Antibody Fv variants against a bacterial DUF3136 domain-containing protein

The target is a bacterial DUF3136 domain-containing protein: MTKTLKPLTIAALESGFPAYCKALRRLVEAGSSLEKVKRTICWDCLQRLHSSLPRTYHSPEYLFYQYIRTKLILKEI

The starting Fv, with its heavy (H:) and light (L:) chains each numbered sequentially, is: VH: QVQLVQSGAEVKKPGSSVKVSCKASGYTFNSYVISWVRQAPGQGLEWIGGIVPINGGTNYNAKFQGRVTITVDKSTTTAYMELSSLRSEDTAVYFCARTPIDHSKLGFDVWGQGTTVTVSS VL: DIQMTQSPSSLSASVGDRVTITCKASQSIYDILAWYQQKPGKAPKFLIYAASPLDSGVPDRFSGSGSGTDFTLTISSLQPEDFATYFCQQDTSNTITFGQGTKLEIK

Computed backbone of the complex, before any changes:
Amino acid sequence: MTKTLKPLTIAALESGFPAYCKALRRLVEAGSSLEKVKRTICWDCLQRLHSSLPRTYHSPEYLFYQYIRTKLILKEI
Amino acid sequence: QVQLVQSGAEVKKPGSSVKVSCKASGYTFNSYVISWVRQAPGQGLEWIGGIVPINGGTNYNAKFQGRVTITVDKSTTTAYMELSSLRSEDTAVYFCARTPIDHSKLGFDVWGQGTTVTVSS
Amino acid sequence: DIQMTQSPSSLSASVGDRVTITCKASQSIYDILAWYQQKPGKAPKFLIYAASPLDSGVPDRFSGSGSGTDFTLTISSLQPEDFATYFCQQDTSNTITFGQGTKLEIK
Repeated sequence: MTKTLKPLTIAALESGFPAYCKALRRLVEAGSSLEKVKRTICWDCLQRLHSSLPRTYHSPEYLFYQYIRTKLILKEI
Repeated sequence: QVQLVQSGAEVKKPGSSVKVSCKASGYTFNSYVISWVRQAPGQGLEWIGGIVPINGGTNYNAKFQGRVTITVDKSTTTAYMELSSLRSEDTAVYFCARTPIDHSKLGFDVWGQGTTVTVSS
Repeated sequence: DIQMTQSPSSLSASVGDRVTITCKASQSIYDILAWYQQKPGKAPKFLIYAASPLDSGVPDRFSGSGSGTDFTLTISSLQPEDFATYFCQQDTSNTITFGQGTKLEIK
């Protein structure tokens, strides 16, 4: 596989999806602000997946609030 | 099959309390949040609050804070909603509904059949 | 709180018609919007989450679109079983809120 400076292909982004979600979840669990999280590589990759395949992959905004909601529910004990 | 089955209709006087049950079956109870939503006659839907069965954590709509208590009994896979200090405007159909605990879908995928609560003097 | 306003409040249509229902949020909810169908005397039925993906078993004549504050639900060819009230719902705040509903009636 020839490495280039170009963005990852959709196929490569799809294979990385679990890792991008995990990275985003960890940032949310650490209390990172939305503005900080938007500047991460995992956010960019998730955004590109959603833009290309919106019915298959949630937006990074959707995932961020999904993880925020889950964190709040678990903490309210 | 996945089901949420609620207790029967209630007629209550102003100032009293009501406790509605929601029996879950056909799925892993601890994997879903249980929420309560009400609908006054001819009106829209109003979220009351929810509970996470695995740890008992609750979240309430501020409108109902102080008057509502949501609980679970994990041994019977049943959620309860108790609303106190009833007024005539609390007359509604009360629904329970579930959402995955991991919030893979933000929404209520299964609903109970509803429990009519009528508050009249 | 985030207010959800649906348009129209009611509409009449015939079998086979294309219908569009709109939902407007008082502030951005990104794409964190769900749609429900409710028939008289019944609990709501989940149709759409995340503004566009269909829930399992929902016919593909239903479609959702939008992001930010403006959202639409479209039924491409209305069927007899589609006469119901439709609600949108947001989940980006501490309080889940619903639109007031759109009643779809047979002409």

All structures, and all judgments of how an edit affects binding, are computed rather than measured.

Candidate 1. H:H103S in CDR-H3 and L:Y30D in CDR-L1 replace rings with short polar side chains. The starting design has no reliable placement on the target, so the old contacts are unknown. Predicted affinity is lower, and the start remains the working design. The candidate cannot be placed reliably either, leaving the decline unexplained.

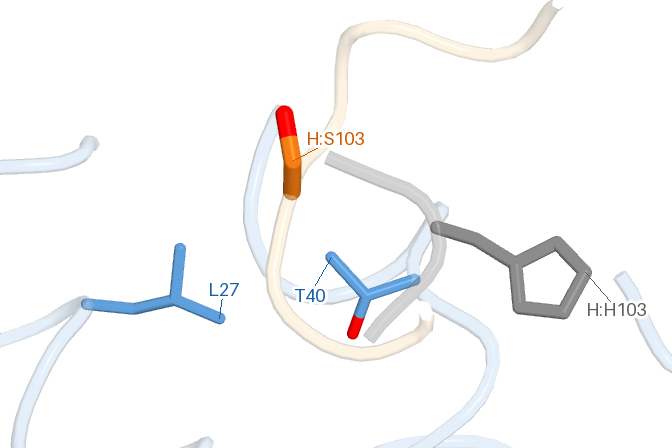
H:H103S near target Leu27 and Thr40, with the old side chain gray, the new one orange and target residues blue. The close-ups each come from a single predicted structure, whose polar contacts are dashed; only those that persist from model to model count as bonds in the text.

Candidate 2. L:S93K and L:N94F put a positive charge and an aromatic ring into CDR-L3, at positions whose original partners are also unknown. Predicted affinity is essentially unchanged, and neither edit is kept. The modelled complex is still too uncertain to interpret.

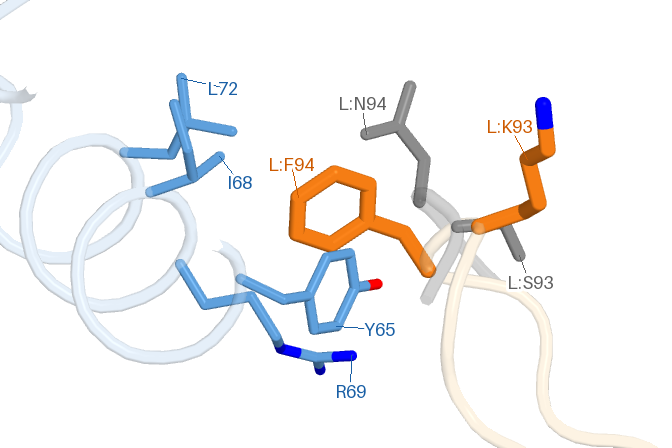
L:S93K and L:N94F with target Tyr65, Ile68, Arg69 and Leu72.

Candidate 3. H:N55D and H:N59I exchange two CDR-H2 asparagines, neither with assignable contacts, for an acidic and a hydrophobic residue. The pair is expected to hurt and is dropped. No dependable binding geometry emerges to suggest why.

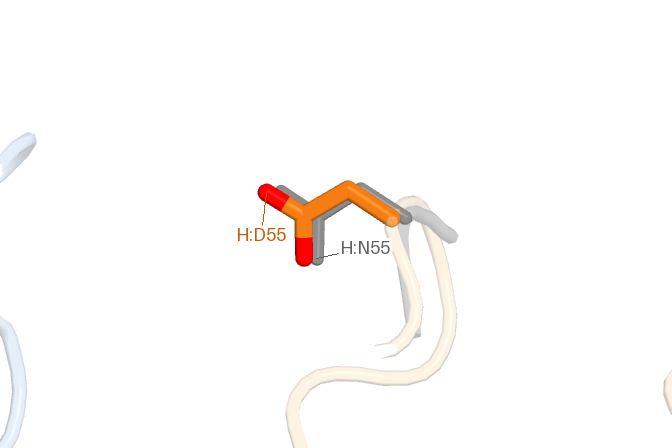
H:N55D, with no target residue near enough to be drawn.

Candidate 4. H:G57K adds a long cationic side chain to CDR-H2, and H:H103Y enlarges a ring in CDR-H3. Neither old residue has known partners. Predicted affinity is higher, and this candidate becomes the working design. The Fv now has a defined position, with H:Lys57 forming a salt bridge to target Glu76 and H:Tyr103 lying against target Arg69 and Ile73. Charge pairing and a broad ring on the helix surface could both contribute.

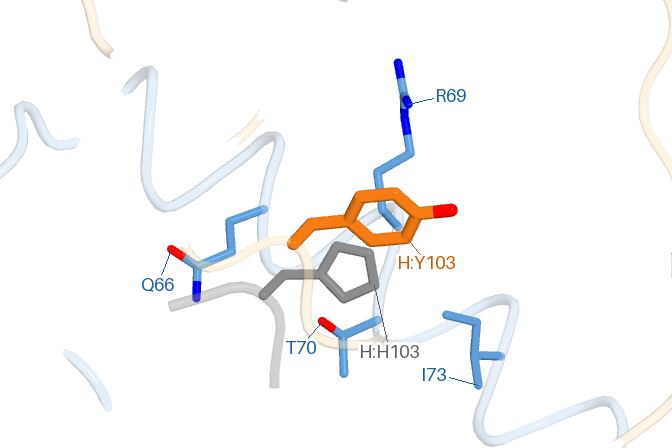
H:H103Y with target Gln66, Arg69, Thr70 and Ile73.

Candidate 5. H:I54V shortens a CDR-H2 residue that rests on target Ile77. H:L106F replaces a CDR-H3 leucine that contacts target Tyr62 and shares a backbone hydrogen bond with it. The candidate is far superior by the score, and both edits are carried forward. H:Phe106 keeps those interactions and extends to target Tyr65, Gln66 and Arg69, while H:Val54 only grazes target Leu74 and Ile77. Hydrogen bonds also appear from H:Ser104 to target His58 and from L:Tyr30 to target Tyr65. Wider coverage of the helix is a plausible reason, although the two edits are not tested separately.

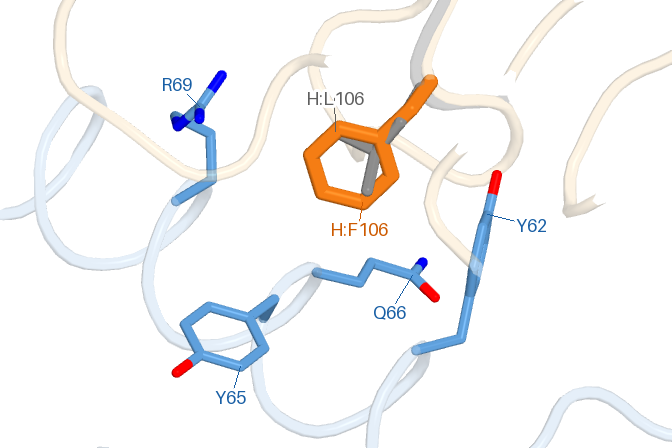
H:L106F with target Tyr62, Tyr65, Gln66 and Arg69.

Candidate 6. H:Y103T replaces the ring lying on target Gln66, Arg69 and Ile73, and L:I32M changes a CDR-L1 residue touching target Tyr62 and Tyr65. Predicted affinity is much lower, so the working design stands. The Fv no longer has a reliable placement. Threonine probably cannot span the same surface, and flexible methionine may fit the tyrosines less snugly than isoleucine.

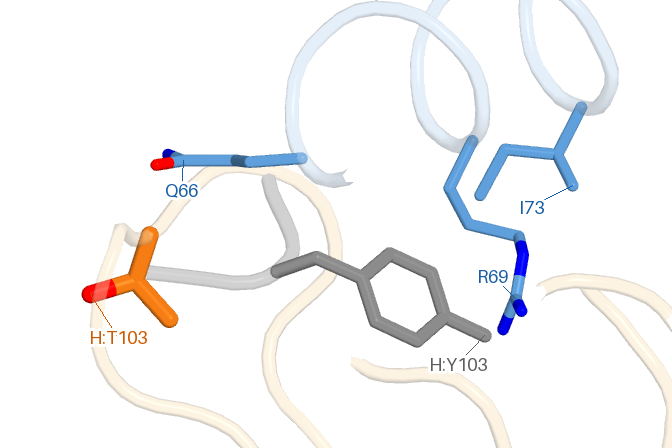
H:Y103T overlaid on the earlier complex, with target Gln66, Arg69 and Ile73.

Candidate 7. H:S104R enlarges a CDR-H3 serine that has a backbone hydrogen bond with target His58. L:D91G replaces a CDR-L3 aspartate that holds target Arg69 through a salt bridge and a backbone hydrogen bond. Together they are expected to hurt greatly and are discarded. New contacts cannot be assigned, but glycine cannot form the salt bridge, and arginine may crowd the serine's site.

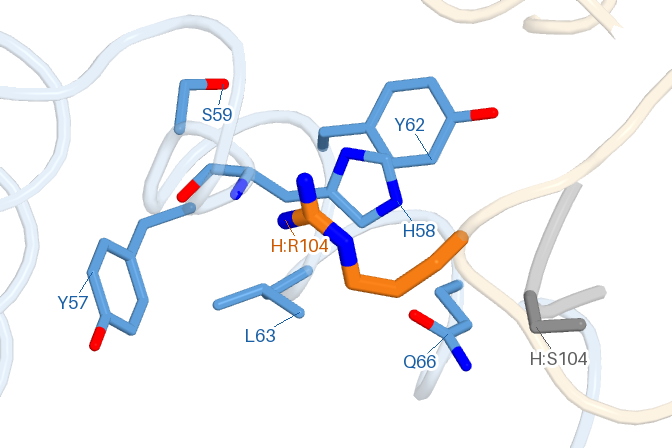
H:S104R overlaid on the earlier complex, with target His58, Tyr62 and Gln66.

Candidate 8. H:V54I restores isoleucine where valine brushes target Leu74 and Ile77, and H:Y103S removes the ring contacting target Gln66, Arg69 and Ile73. The candidate is far inferior by the score and is not kept. H:Ile54 finds no stable partner, and the bond between H:Ser104 and target His58 disappears. H:Ser103 retains target Gln66 and Arg69, but target Ile73 passes to H:Ile101, which may be a poor substitute for the ring.

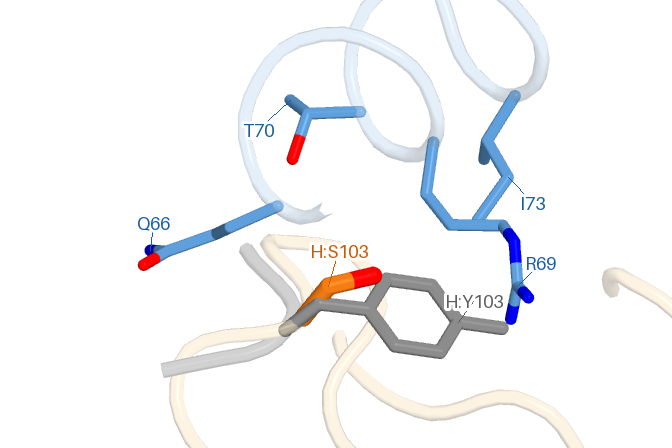
H:Y103S with target Gln66, Arg69, Thr70 and Ile73.

Candidate 9. L:P53I in CDR-L2 and L:T92L in CDR-L3 replace residues in marginal contact with target Arg55 and Arg69, respectively. The edits are expected to help, and both enter the working design. L:Ile53 lightly touches target Pro54, Arg55 and His58, while L:Leu92 sits against target Tyr65 and makes a backbone hydrogen bond with target Arg69. Added nonpolar contact with the tyrosine ring may explain the gain, though either edit could contribute.

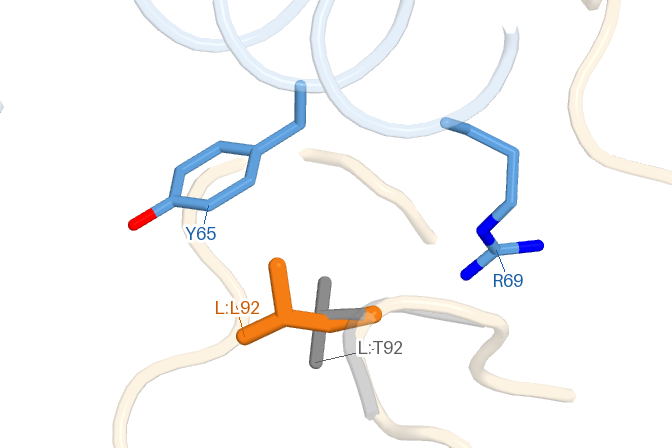
L:T92L with target Tyr65 and Arg69.

Candidate 10. L:I32M changes the isoleucine against target Tyr62 and Tyr65, and L:Y49I replaces a framework tyrosine resting on target His58. Predicted affinity is far lower, and neither edit is retained. The complex becomes too uncertain to give contacts. Loss of ring packing on the histidine is one possible cause. L:I32M also accompanies the large decline in candidate 6 but is never tested alone.

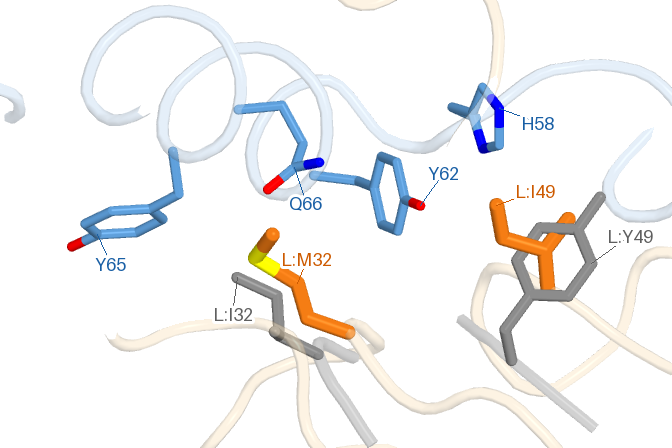
L:I32M and L:Y49I with target His58, Tyr62, Tyr65 and Gln66.

Candidate 11. H:V54L lengthens a residue that now grazes only target Leu74. L:D31N neutralizes a CDR-L1 aspartate that hydrogen-bonds to target Ser59 and contacts target Tyr62. This candidate is inferior by the score and is set aside. Both positions keep their contacts, and H:Tyr103 regains target Gln66, so the contacts do not explain the result. The neutral amide may simply form a weaker hydrogen bond.

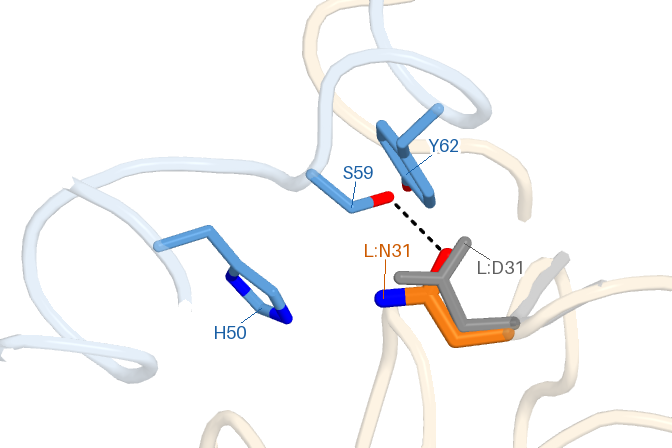
L:D31N with target His50, Ser59 and Tyr62.

Candidate 12. H:D102S alters a CDR-H3 residue sharing a backbone hydrogen bond with target Gln66, and L:L92F enlarges the leucine engaging target Tyr65 and Arg69. The pair is expected to hurt substantially, leaving the working design unchanged. H:Ser102 bonds to target Gln66 and Thr70, while L:Phe92 keeps target Tyr65 but loses its backbone bond. H:Tyr103 moves from target Arg69 and Ile73 to target Arg25 and Tyr67, and H:Phe106 loses target Tyr65. This rearrangement of CDR-H3 packing probably outweighs the added hydrogen bond.

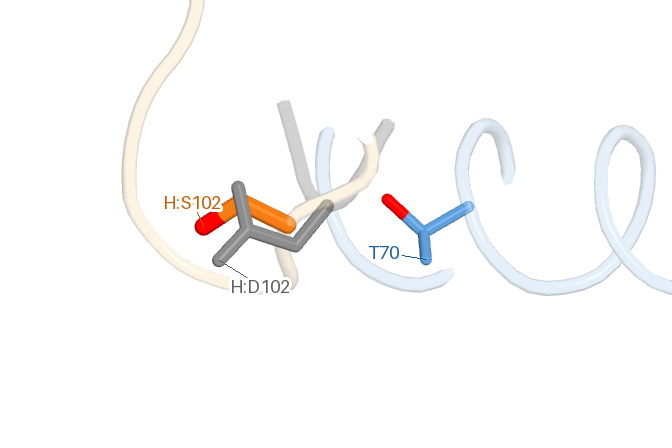
H:D102S with target Thr70.

Candidate 13. H:Y103S removes the ring on target Arg69 and Ile73, and L:S93L replaces a CDR-L3 serine that just reaches target Arg69. Predicted affinity is lower, and the edits are dropped. H:Ser103 contacts target Gln66 and Arg69, with H:Ile101 again taking over target Ile73. L:Leu93 meets target Tyr65, but L:Leu92 loses its backbone bond to target Arg69. The added packing apparently does not offset these losses.

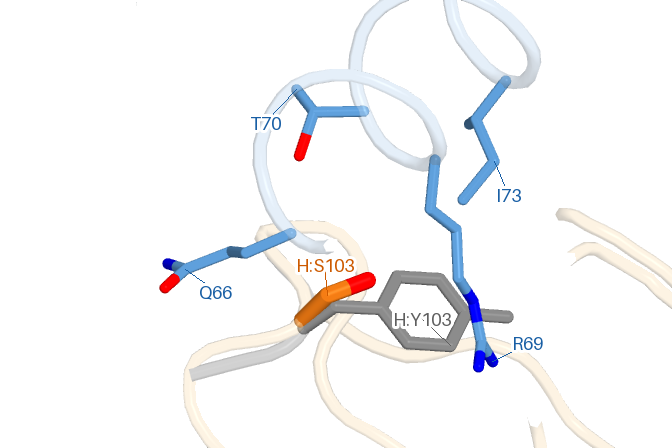
H:Y103S beside target Gln66, Arg69, Thr70 and Ile73.

Candidate 14. L:Y49R puts a positive charge in place of the ring on target His58, and L:I53V trims a residue skimming target Pro54, Arg55 and His58. By the score the candidate is far inferior, and it is rejected. No trustworthy placement remains. Together with candidate 10, this suggests that the histidine favors an aromatic neighbor, although both candidates carry a second edit.

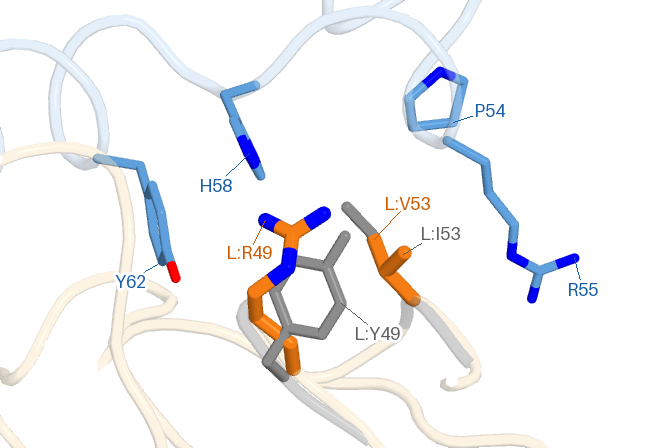
L:Y49R and L:I53V overlaid on the earlier complex, with target Pro54, Arg55, His58 and Tyr62.

Candidate 15. H:S104Y enlarges a serine in light contact with target His58, Tyr62 and Gln66. H:F106P replaces the residue that covers target Tyr62, Tyr65, Gln66 and Arg69 and has a backbone bond with the first. Predicted affinity is sharply lower, and the working design stays. New contacts cannot be determined. Proline lacks both the aromatic ring and a backbone amide hydrogen, and tyrosine, like arginine earlier, may be too bulky in place of H:Ser104.

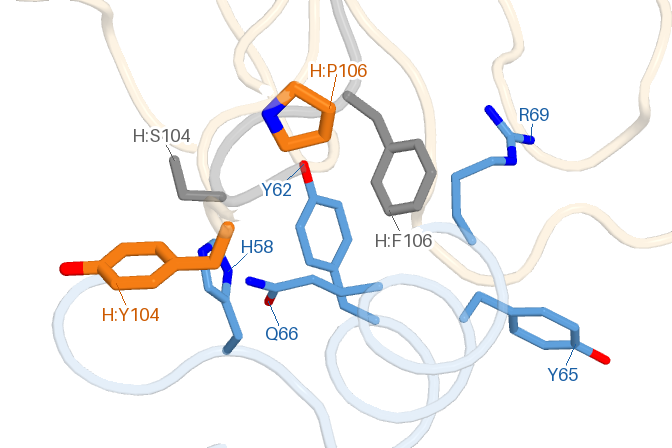
H:S104Y and H:F106P overlaid on the earlier complex, with target His58, Tyr62, Tyr65, Gln66 and Arg69.

Candidate 16. H:Y103P replaces the tyrosine against target Arg69 and Ile73, and L:S93L changes the serine brushing target Arg69. The edits are expected to hurt severely and are not adopted. H:Pro103 contacts target Gln66 and Tyr67, and L:Leu93 contacts target Tyr65 and Ile68. Backbone bonds to the target appear at H:Pro100 and H:Ile101 but vanish at H:Asp102 and H:Phe106. Only proline in place of serine separates this from candidate 13, so the larger decline probably reflects a distorted CDR-H3.

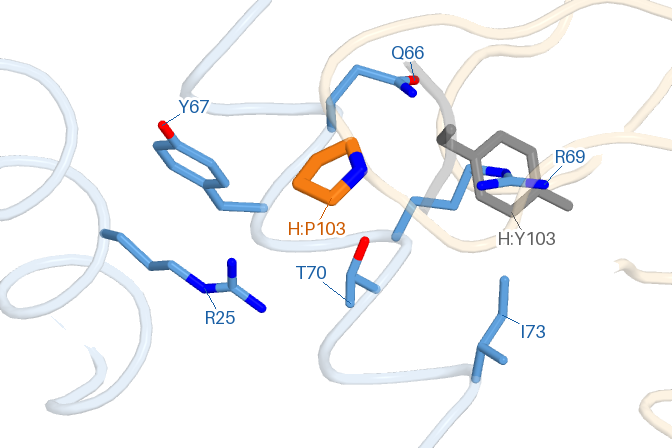
H:Y103P with target Gln66, Tyr67, Arg69 and Ile73.

Candidate 9 is the best design overall, with a confidently modelled interface and much higher predicted affinity than the start. It carries H:I54V, H:G57K, H:H103Y, H:L106F, L:P53I and L:T92L: VH: QVQLVQSGAEVKKPGSSVKVSCKASGYTFNSYVISWVRQAPGQGLEWIGGIVPVNGKTNYNAKFQGRVTITVDKSTTTAYMELSSLRSEDTAVYFCARTPIDYSKFGFDVWGQGTTVTVSS VL: DIQMTQSPSSLSASVGDRVTITCKASQSIYDILAWYQQKPGKAPKFLIYAASILDSGVPDRFSGSGSGTDFTLTISSLQPEDFATYFCQQDLSNTITFGQGTKLEIK

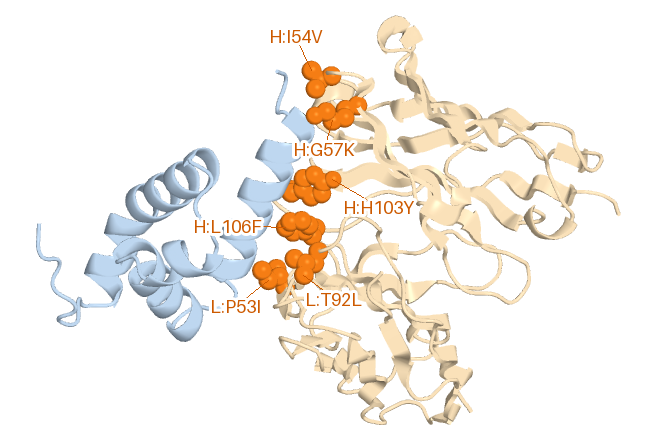
The final complex, with the target pale blue, the binder pale orange and side chains that differ from the start as orange spheres.

The predictions favor a binder that covers the helical face formed by target Tyr62, Tyr65, Gln66, Arg69 and Ile73. Aromatic side chains at H:Tyr103 and H:Phe106 supply much of this coverage, supported by L:Tyr30 and the aliphatic L:Ile32 and L:Leu92. Acidic residues anchor the polar contacts, with L:Asp91 pairing with target Arg69 and L:Asp31 bonding to target Ser59. At one edge, the ring of L:Tyr49 meets target His58. At the other, H:Lys57 now lies on target Ile73 and bonds to the backbone of target Leu72.

The predictions disfavor small residues or proline in place of the CDR-H3 rings, bulk at H:Ser104, loss of the interface aspartates or the L:Tyr49 ring, methionine for L:Ile32 and phenylalanine for L:Leu92. Because the edits come in pairs, these single-position preferences remain inferences.